The target is ClpS, a bacterial adapter protein that delivers substrates to the ATP-dependent Clp protease. The site on it is a mostly helical surface that mixes charged, polar and hydrophobic side chains, and the binder is a 91-residue minibinder.

Target sequence: MAQKHEHDTSVITESAPKQKLKKPPLYKVLLHNDNYTTREFVVAVLKEVFHKSETDAVQIMLHVHYNGVGVAGVYTYDVAETKIQTVEAAAQENDMPLRLSMEPEEG

Starting binder sequence: MSEKEKILEEFKNKEYTQEDIEIIKKLAKILYKIFKKLIKKVPKNSEVEENIRFLLLLLKLFLNENPTKDQIYAAVETQFEIIEDLEKLKQ

The structures and binding effects described here may be plausible, but all are predicted and none is measured.

At the start, the binder's third helix lies against target Thr38, Arg39, Glu40, Glu54, Thr55, Val58 and Met61. The following loop and fourth helix meet target Thr55, Gln59, Leu62 and Tyr66. Every mutation is in the binder, and each round is built on and compared with the working design, the best one so far.

## Round 1: Positions 54 and 68

Binder Phe54 rests against target Arg39 and Met61, while binder Thr68 hydrogen-bonds to target Gln59. What is the predicted effect on binding of changing phenylalanine 54 to aspartate and threonine 68 to histidine?

Strongly negative, and both are dropped. The variant has no reliable bound structure. Putting a charge into a hydrophobic contact is a plausible cause, though the loop mutation may contribute.

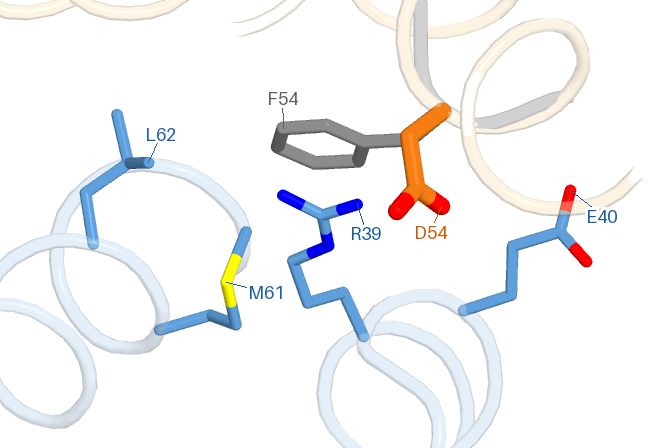
Phenylalanine 54 (gray) to aspartate (orange), overlaid on the earlier design's pose, with target Arg39, Glu40, Met61 and Leu62 in blue. Only one of the repeated predictions is pictured each time, with dashes for its possible hydrogen bonds; a bond that most other predictions lack is treated as absent in the text.

## Round 2: Positions 65 and 71

In the binder's loop, Glu65 hydrogen-bonds to target Thr55, while Gln71 on its fourth helix only grazes target Thr55, Val58, Gln59 and Leu62. Does changing glutamate 65 to glutamine and glutamine 71 to methionine tend to improve or spoil binding?

It is predicted to improve it, and this becomes the working design. Binder Gln65 keeps the hydrogen bond and also leans on target Thr55, and binder Met71 settles against target Gln59. Closer packing probably helps, but neither mutation can be credited alone.

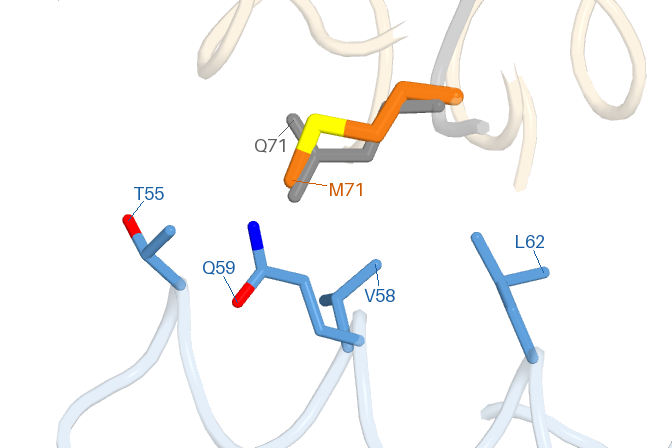
Glutamine 71 to methionine, with target Thr55, Val58, Gln59 and Leu62.

## Round 3: Position 50

Glu50, on the binder's third helix, now only brushes target Thr38. Does the glutamate 50 to arginine variant retain, exceed or fall short of the working design's binding?

It roughly retains the predicted binding, so glutamate stays. The arginine makes only faint contact with target Glu40, which suggests that charge matters little at this edge of the interface.

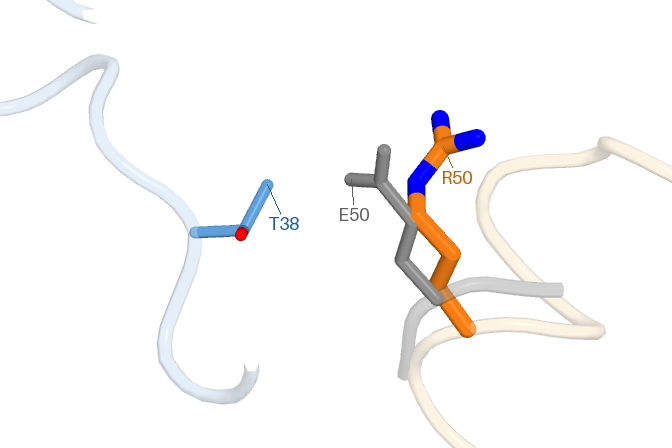
Glutamate 50 to arginine, with target Thr38.

## Round 4: Position 74

Ala74, on the binder's fourth helix, sits against target Leu62. What effect is alanine 74 to isoleucine expected to have on binding?

A strongly negative one, so alanine stays. The binder can no longer be placed on the target with confidence. The helix probably approaches too closely here to admit a larger, branched side chain.

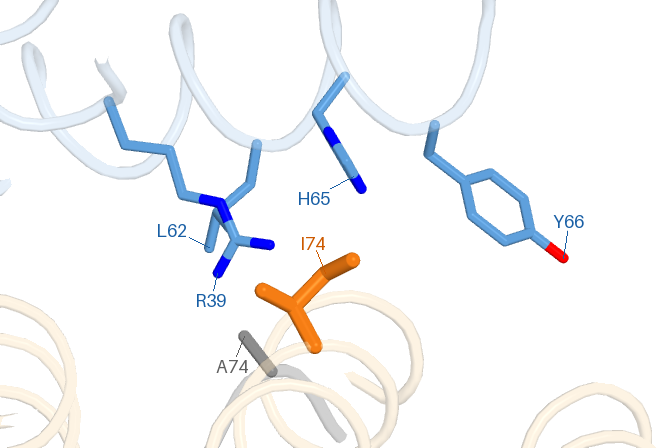
Alanine 74 to isoleucine, with target Arg39, Leu62, His65 and Tyr66.

## Round 5: Position 60

Lys60, on the binder's third helix, forms a salt bridge with target Glu54. Is lysine 60 to arginine likely to improve or spoil binding?

It improves predicted binding and joins the working design. Arginine makes the same salt bridge, so the contacts alone do not explain the gain. Its broad guanidinium group may offer the carboxylate better hydrogen-bonding geometry.

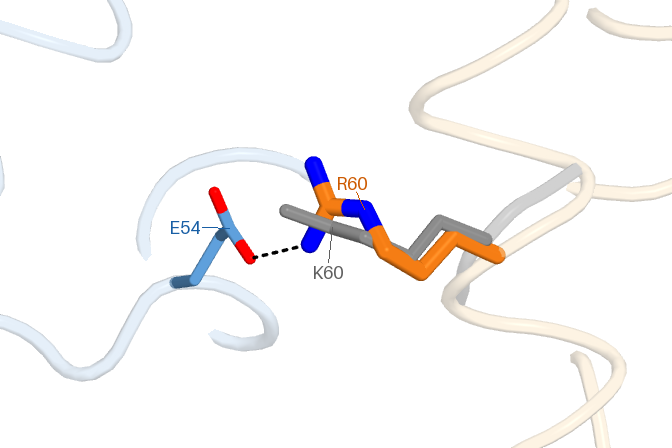
Lysine 60 to arginine, with target Glu54.

## Round 6: Positions 58 and 74

Leu58, on the binder's third helix, lightly touches target Val58, and binder Ala74 lies against target Leu62. With leucine 58 to phenylalanine and alanine 74 to tyrosine, does binding match, exceed or fall short of the working design's?

It is predicted to fall far short, and neither is kept. No dependable complex emerges. Crowding at binder position 74 would fit the isoleucine result, although the phenylalanine adds bulk too.

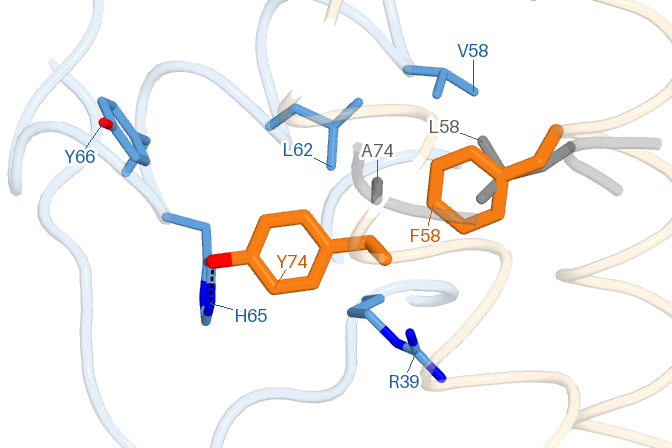
Alanine 74 to tyrosine and leucine 58 to phenylalanine, with target Arg39, Val58, Leu62, His65 and Tyr66.

## Round 7: Position 73

Tyr73, on the binder's fourth helix, packs against target Tyr66. What is the computed effect of tyrosine 73 to tryptophan on binding?

Strongly negative, so tyrosine stays. Tryptophan still meets target Tyr66, but binder Thr68 loses its hydrogen bond to target Gln59, and binder Glu81 loses a salt bridge to target Arg39. The larger ring may nudge the whole helix out of place.

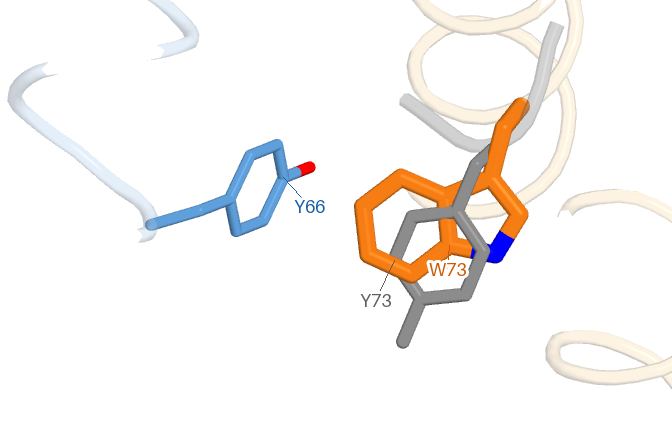
Tyrosine 73 to tryptophan, with target Tyr66.

## Round 8: Positions 26 and 57

Lys26, on the binder's second helix, has no lasting target contact, whereas Leu57 on its third rests on target Glu54 and Val58. Do lysine 26 to glutamate and leucine 57 to lysine tend to improve or spoil binding?

They spoil predicted binding badly and are discarded. Binder Lys57 gains a salt bridge to target Glu54, but the bridges from binder Arg53 to target Glu40 and binder Arg60 to target Glu54 vanish, as does binder Thr68's hydrogen bond. The lysine may sacrifice hydrophobic packing while competing for an acid that is already paired, though its effect is not isolated.

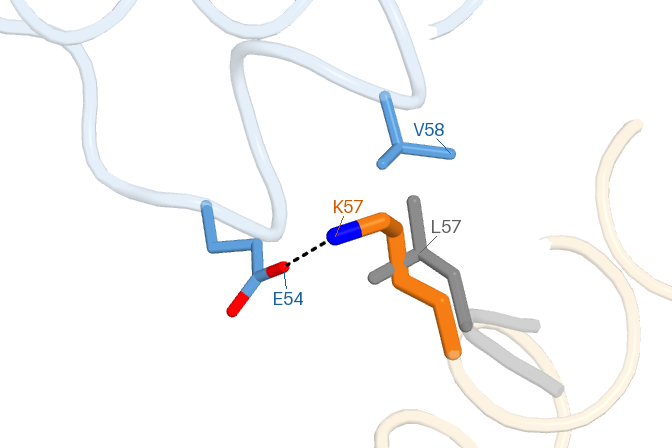
Leucine 57 to lysine, with target Glu54 and Val58.

## Round 9: Positions 65 and 70

Binder Gln65 touches and hydrogen-bonds to target Thr55, while Asp70 on the binder's fourth helix skims target Gln59 and Leu62. Does a variant with glutamine 65 to glutamate and aspartate 70 to methionine retain, exceed or fall short of the working design's binding?

It exceeds it in the prediction, and both carry forward. The restored glutamate keeps the same contacts, while methionine spreads across target Gln59, Leu62, His63 and Tyr66. Binder Phe54 now also reaches target Leu62 and binder Ala74 reaches target Tyr66, though binder Thr68 loses its hydrogen bond. Covering this partly hydrophobic patch is the likeliest benefit of the pair.

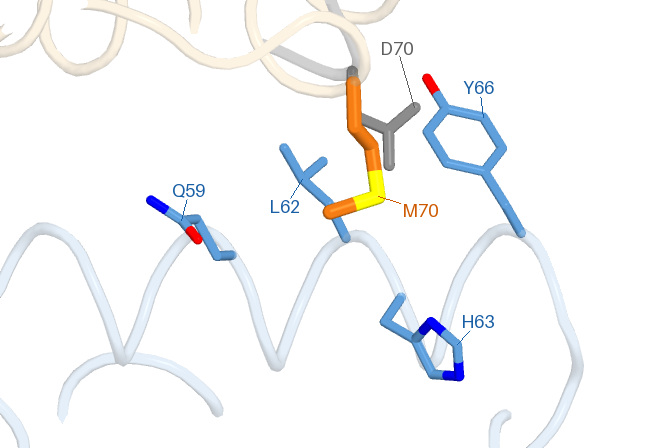
Aspartate 70 to methionine, with target Gln59, Leu62, His63 and Tyr66.

## Round 10: Positions 58 and 70

Binder Leu58 grazes target Val58 and Leu62, and binder Met70 covers the patch just described. What do leucine 58 to arginine and methionine 70 to leucine do to predicted binding?

The effect is strongly negative, and both are dropped. No trustworthy binding pose is found. Arginine may bury a charge, or branched leucine may fit less well than flexible methionine.

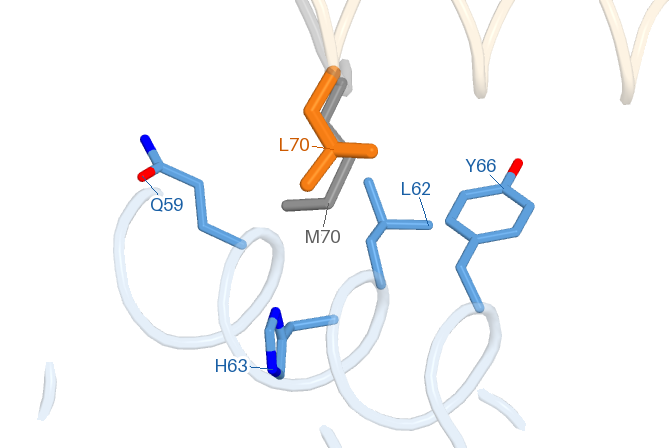
Methionine 70 to leucine, overlaid on the earlier design's pose, with target Gln59, Leu62, His63 and Tyr66.

## Round 11: Position 81

At this stage Glu81, on the binder's fourth helix, hardly reaches target Arg39. Does glutamate 81 to valine tend to improve or spoil binding?

It seems to do neither in the prediction, so glutamate stays. Valine makes no persistent target contact, and giving up such a marginal interaction apparently costs little.

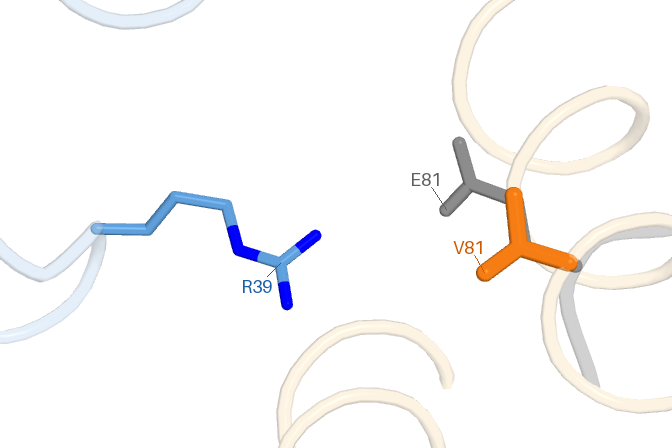
Glutamate 81 to valine, with target Arg39.

## Round 12: Position 71

Binder Met71 lies against target Gln59. Does the methionine 71 to histidine variant retain, exceed or fall short of the working design's binding?

Its computed binding falls far short, so methionine stays. Histidine hydrogen-bonds to target Gln59 and contacts target Leu62, but binder Met70 loses its packing on that glutamine. The rigid ring may disturb its neighbor, so new contacts need not mean a better fit.

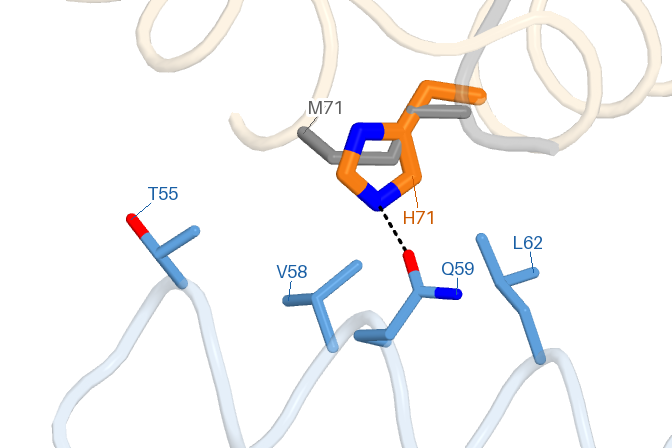
Methionine 71 to histidine, with target Thr55, Val58, Gln59 and Leu62.

## Round 13: Positions 54 and 81

Binder Phe54 contacts target Arg39, Met61 and Leu62, and binder Glu81 just brushes the same arginine. What is the expected effect on binding of phenylalanine 54 to glutamine with glutamate 81 to tryptophan?

Strongly negative, and neither is kept. Both new side chains lean on target Arg39, but binder Asn51 loses its hydrogen bond to it, and the glutamine misses target Met61 and Leu62. Either a polar residue in a hydrophobic spot or crowding by tryptophan could be responsible.

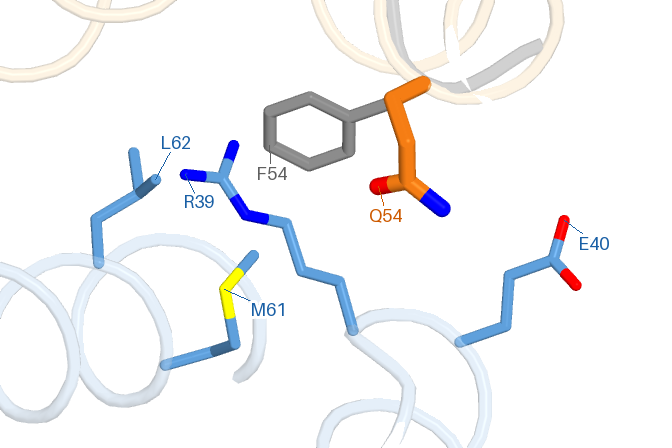
Phenylalanine 54 to glutamine, with target Arg39, Glu40, Met61 and Leu62.

## Round 14: Positions 51 and 54

On the binder's third helix, Asn51 hydrogen-bonds to target Arg39, and Phe54 rests on target Arg39, Met61 and Leu62. Are asparagine 51 to histidine and phenylalanine 54 to leucine likely to improve or spoil binding?

They improve modelled binding, and both enter the working design. Histidine only grazes target Arg39, and leucine packs against that residue alone. Binder Glu50 settles onto target Thr38, while binder Met71 loses its packing on target Gln59. These contacts do not explain the gain, though leucine, unlike aspartate or glutamine, keeps position 54 hydrophobic.

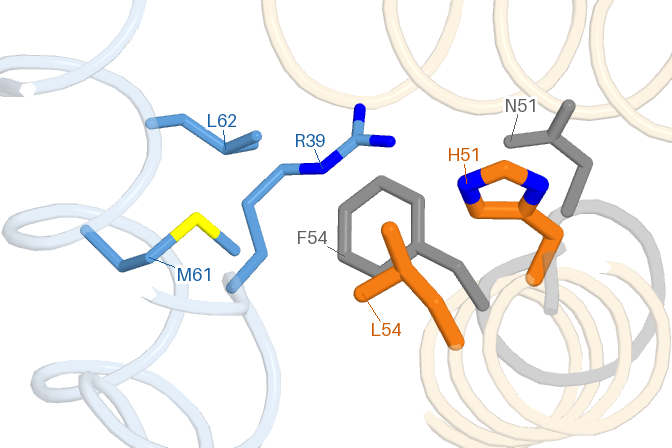
Phenylalanine 54 to leucine and asparagine 51 to histidine, with target Arg39, Met61 and Leu62.

## Round 15: Positions 50 and 60

Binder Glu50 sits on target Thr38, and binder Arg60 pairs with target Glu54. With glutamate 50 to isoleucine and arginine 60 to leucine, does binding match, exceed or fall short of the working design's?

It is predicted to fall far short, and both are dropped. Isoleucine scarcely reaches target Glu40, and leucine finds no steady partner. Since position 50 tolerates arginine in round 3, the lost salt bridge is the likelier cause.

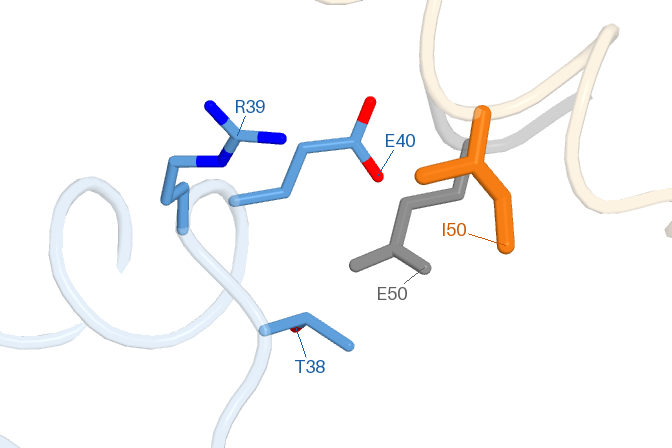
Glutamate 50 to isoleucine, with target Thr38, Arg39 and Glu40.

## Round 16: Positions 60 and 74

Binder Arg60 bridges to target Glu54, and binder Ala74 nestles against target Leu62 and Tyr66. What is the predicted effect on binding of arginine 60 to histidine with alanine 74 to asparagine?

Strongly negative, so the working design stands. Asparagine keeps alanine's contacts and adds a hydrogen bond to target Tyr66, but histidine only skims target Glu54, and binder Leu61 slips off target Thr55. The missing charge pair and the added bulk probably both count.

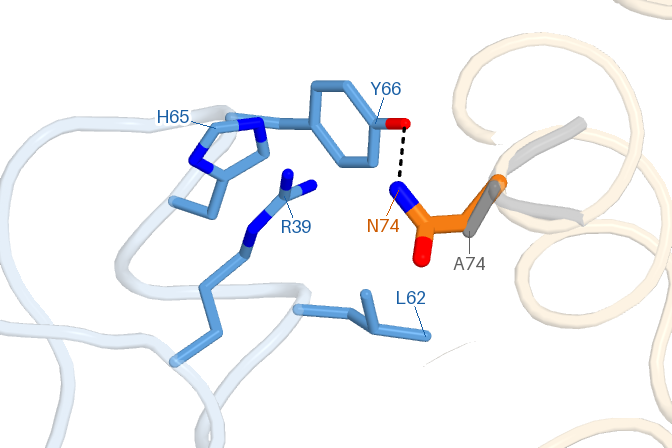
Alanine 74 to asparagine, with target Arg39, Leu62, His65 and Tyr66.

## Round 17: Positions 60 and 70

Binder Arg60 pairs with target Glu54, while binder Met70 now lies on target Leu62 and Tyr66. Do arginine 60 to phenylalanine and methionine 70 to glycine tend to improve or spoil binding?

They are expected to spoil it severely, and neither is kept. The binder's placement becomes uncertain. Phenylalanine cannot form a salt bridge and glycine has no side chain to pack, so two anchors are probably lost together.

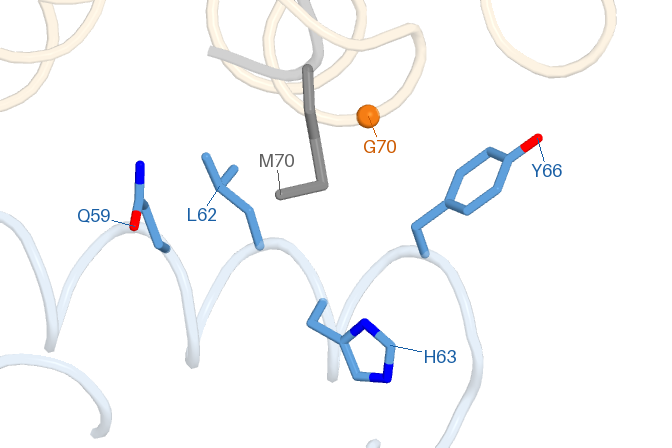
Methionine 70 to glycine, with target Gln59, Leu62, His63 and Tyr66.

## Round 18: Positions 51 and 81

Binder His51 lightly touches target Arg39, with which binder Glu81 now forms a salt bridge. Does a variant with histidine 51 to tryptophan and glutamate 81 to aspartate retain, exceed or fall short of the working design's binding?

Its predicted binding falls far short, and it is set aside. Tryptophan presses on target Arg39, while the shorter aspartate makes no stable contact. The lost bridge may matter, but valine is tolerated in round 11, when that contact is faint, so tryptophan's bulk is also suspect.

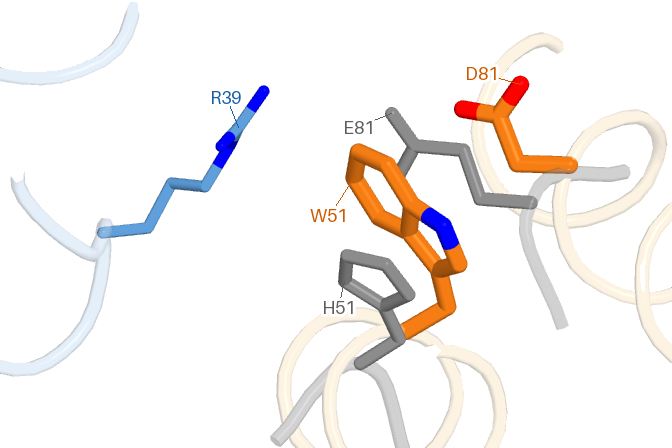
Histidine 51 to tryptophan and glutamate 81 to aspartate, with target Arg39.

## Round 19: Position 77

Glu77, on the binder's fourth helix, lies against target Tyr66 and hydrogen-bonds to it. What is the computed effect of glutamate 77 to lysine on binding?

Strongly negative, so glutamate stays. Lysine keeps the packing but loses the hydrogen bond. Binder Thr68 regains target Gln59 and binder Leu61 shifts from target Thr55 to Glu54, while binder Glu50 and Leu57 lose target Thr38 and Glu54, respectively. Lysine cannot accept a hydrogen bond from the tyrosine hydroxyl, which may let the binder slide.

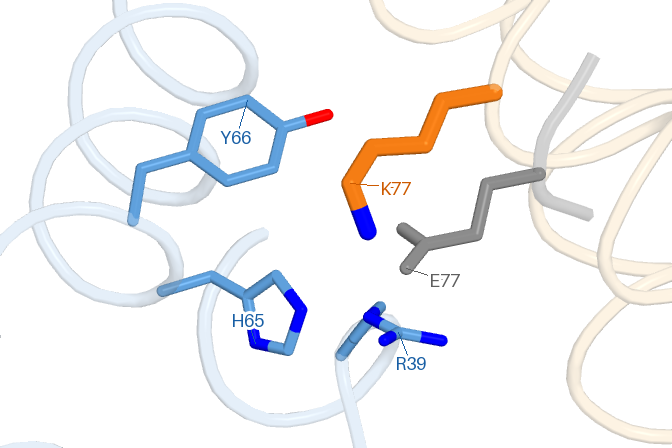
Glutamate 77 to lysine, with target Arg39, His65 and Tyr66.

## The resulting design and what ClpS wants

The best design overall is the working design from round 14: MSEKEKILEEFKNKEYTQEDIEIIKKLAKILYKIFKKLIKKVPKNSEVEEHIRLLLLLLRLFLNENPTKMMIYAAVETQFEIIEDLEKLKQ

Its predicted binding is far better than the starting design's, and its interface is modelled with confidence. It carries asparagine 51 to histidine, phenylalanine 54 to leucine, lysine 60 to arginine, aspartate 70 to methionine and glutamine 71 to methionine.

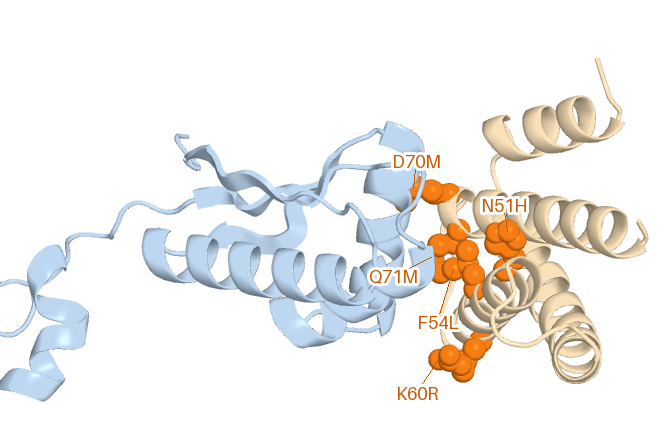
The whole final complex, with the target pale blue, the binder pale orange and the side chains that differ from the start as orange spheres.

Along the binder's third helix, the predictions favor a hydrophobic strip flanked by positive charges. Binder Leu54 rests on target Arg39, and binder Leu57 and Leu61 cover target Val58 and its neighbors. Binder Arg53 and Arg60 pair with target Glu40 and Glu54, with arginine preferred to lysine at 60. In the loop, binder position 65 hydrogen-bonds to target Thr55 as either glutamate or glutamine.

On the fourth helix, they favor enclosing target Leu62 and Tyr66 with a flexible methionine at binder position 70, tyrosine at 73, a small alanine at 74 and a hydrogen-bonding glutamate at 77. Methionine is preferred to histidine at 71. Binder positions 50 and 81 look more forgiving, since each tolerates a single mutation.

The predictions argue against enlarging binder positions 73 or 74 and against reversing the charge at 77. Less directly, because the evidence comes from paired mutations, they also discourage polar or charged residues at 54, 57 and 58, and losing the positive charge at 60.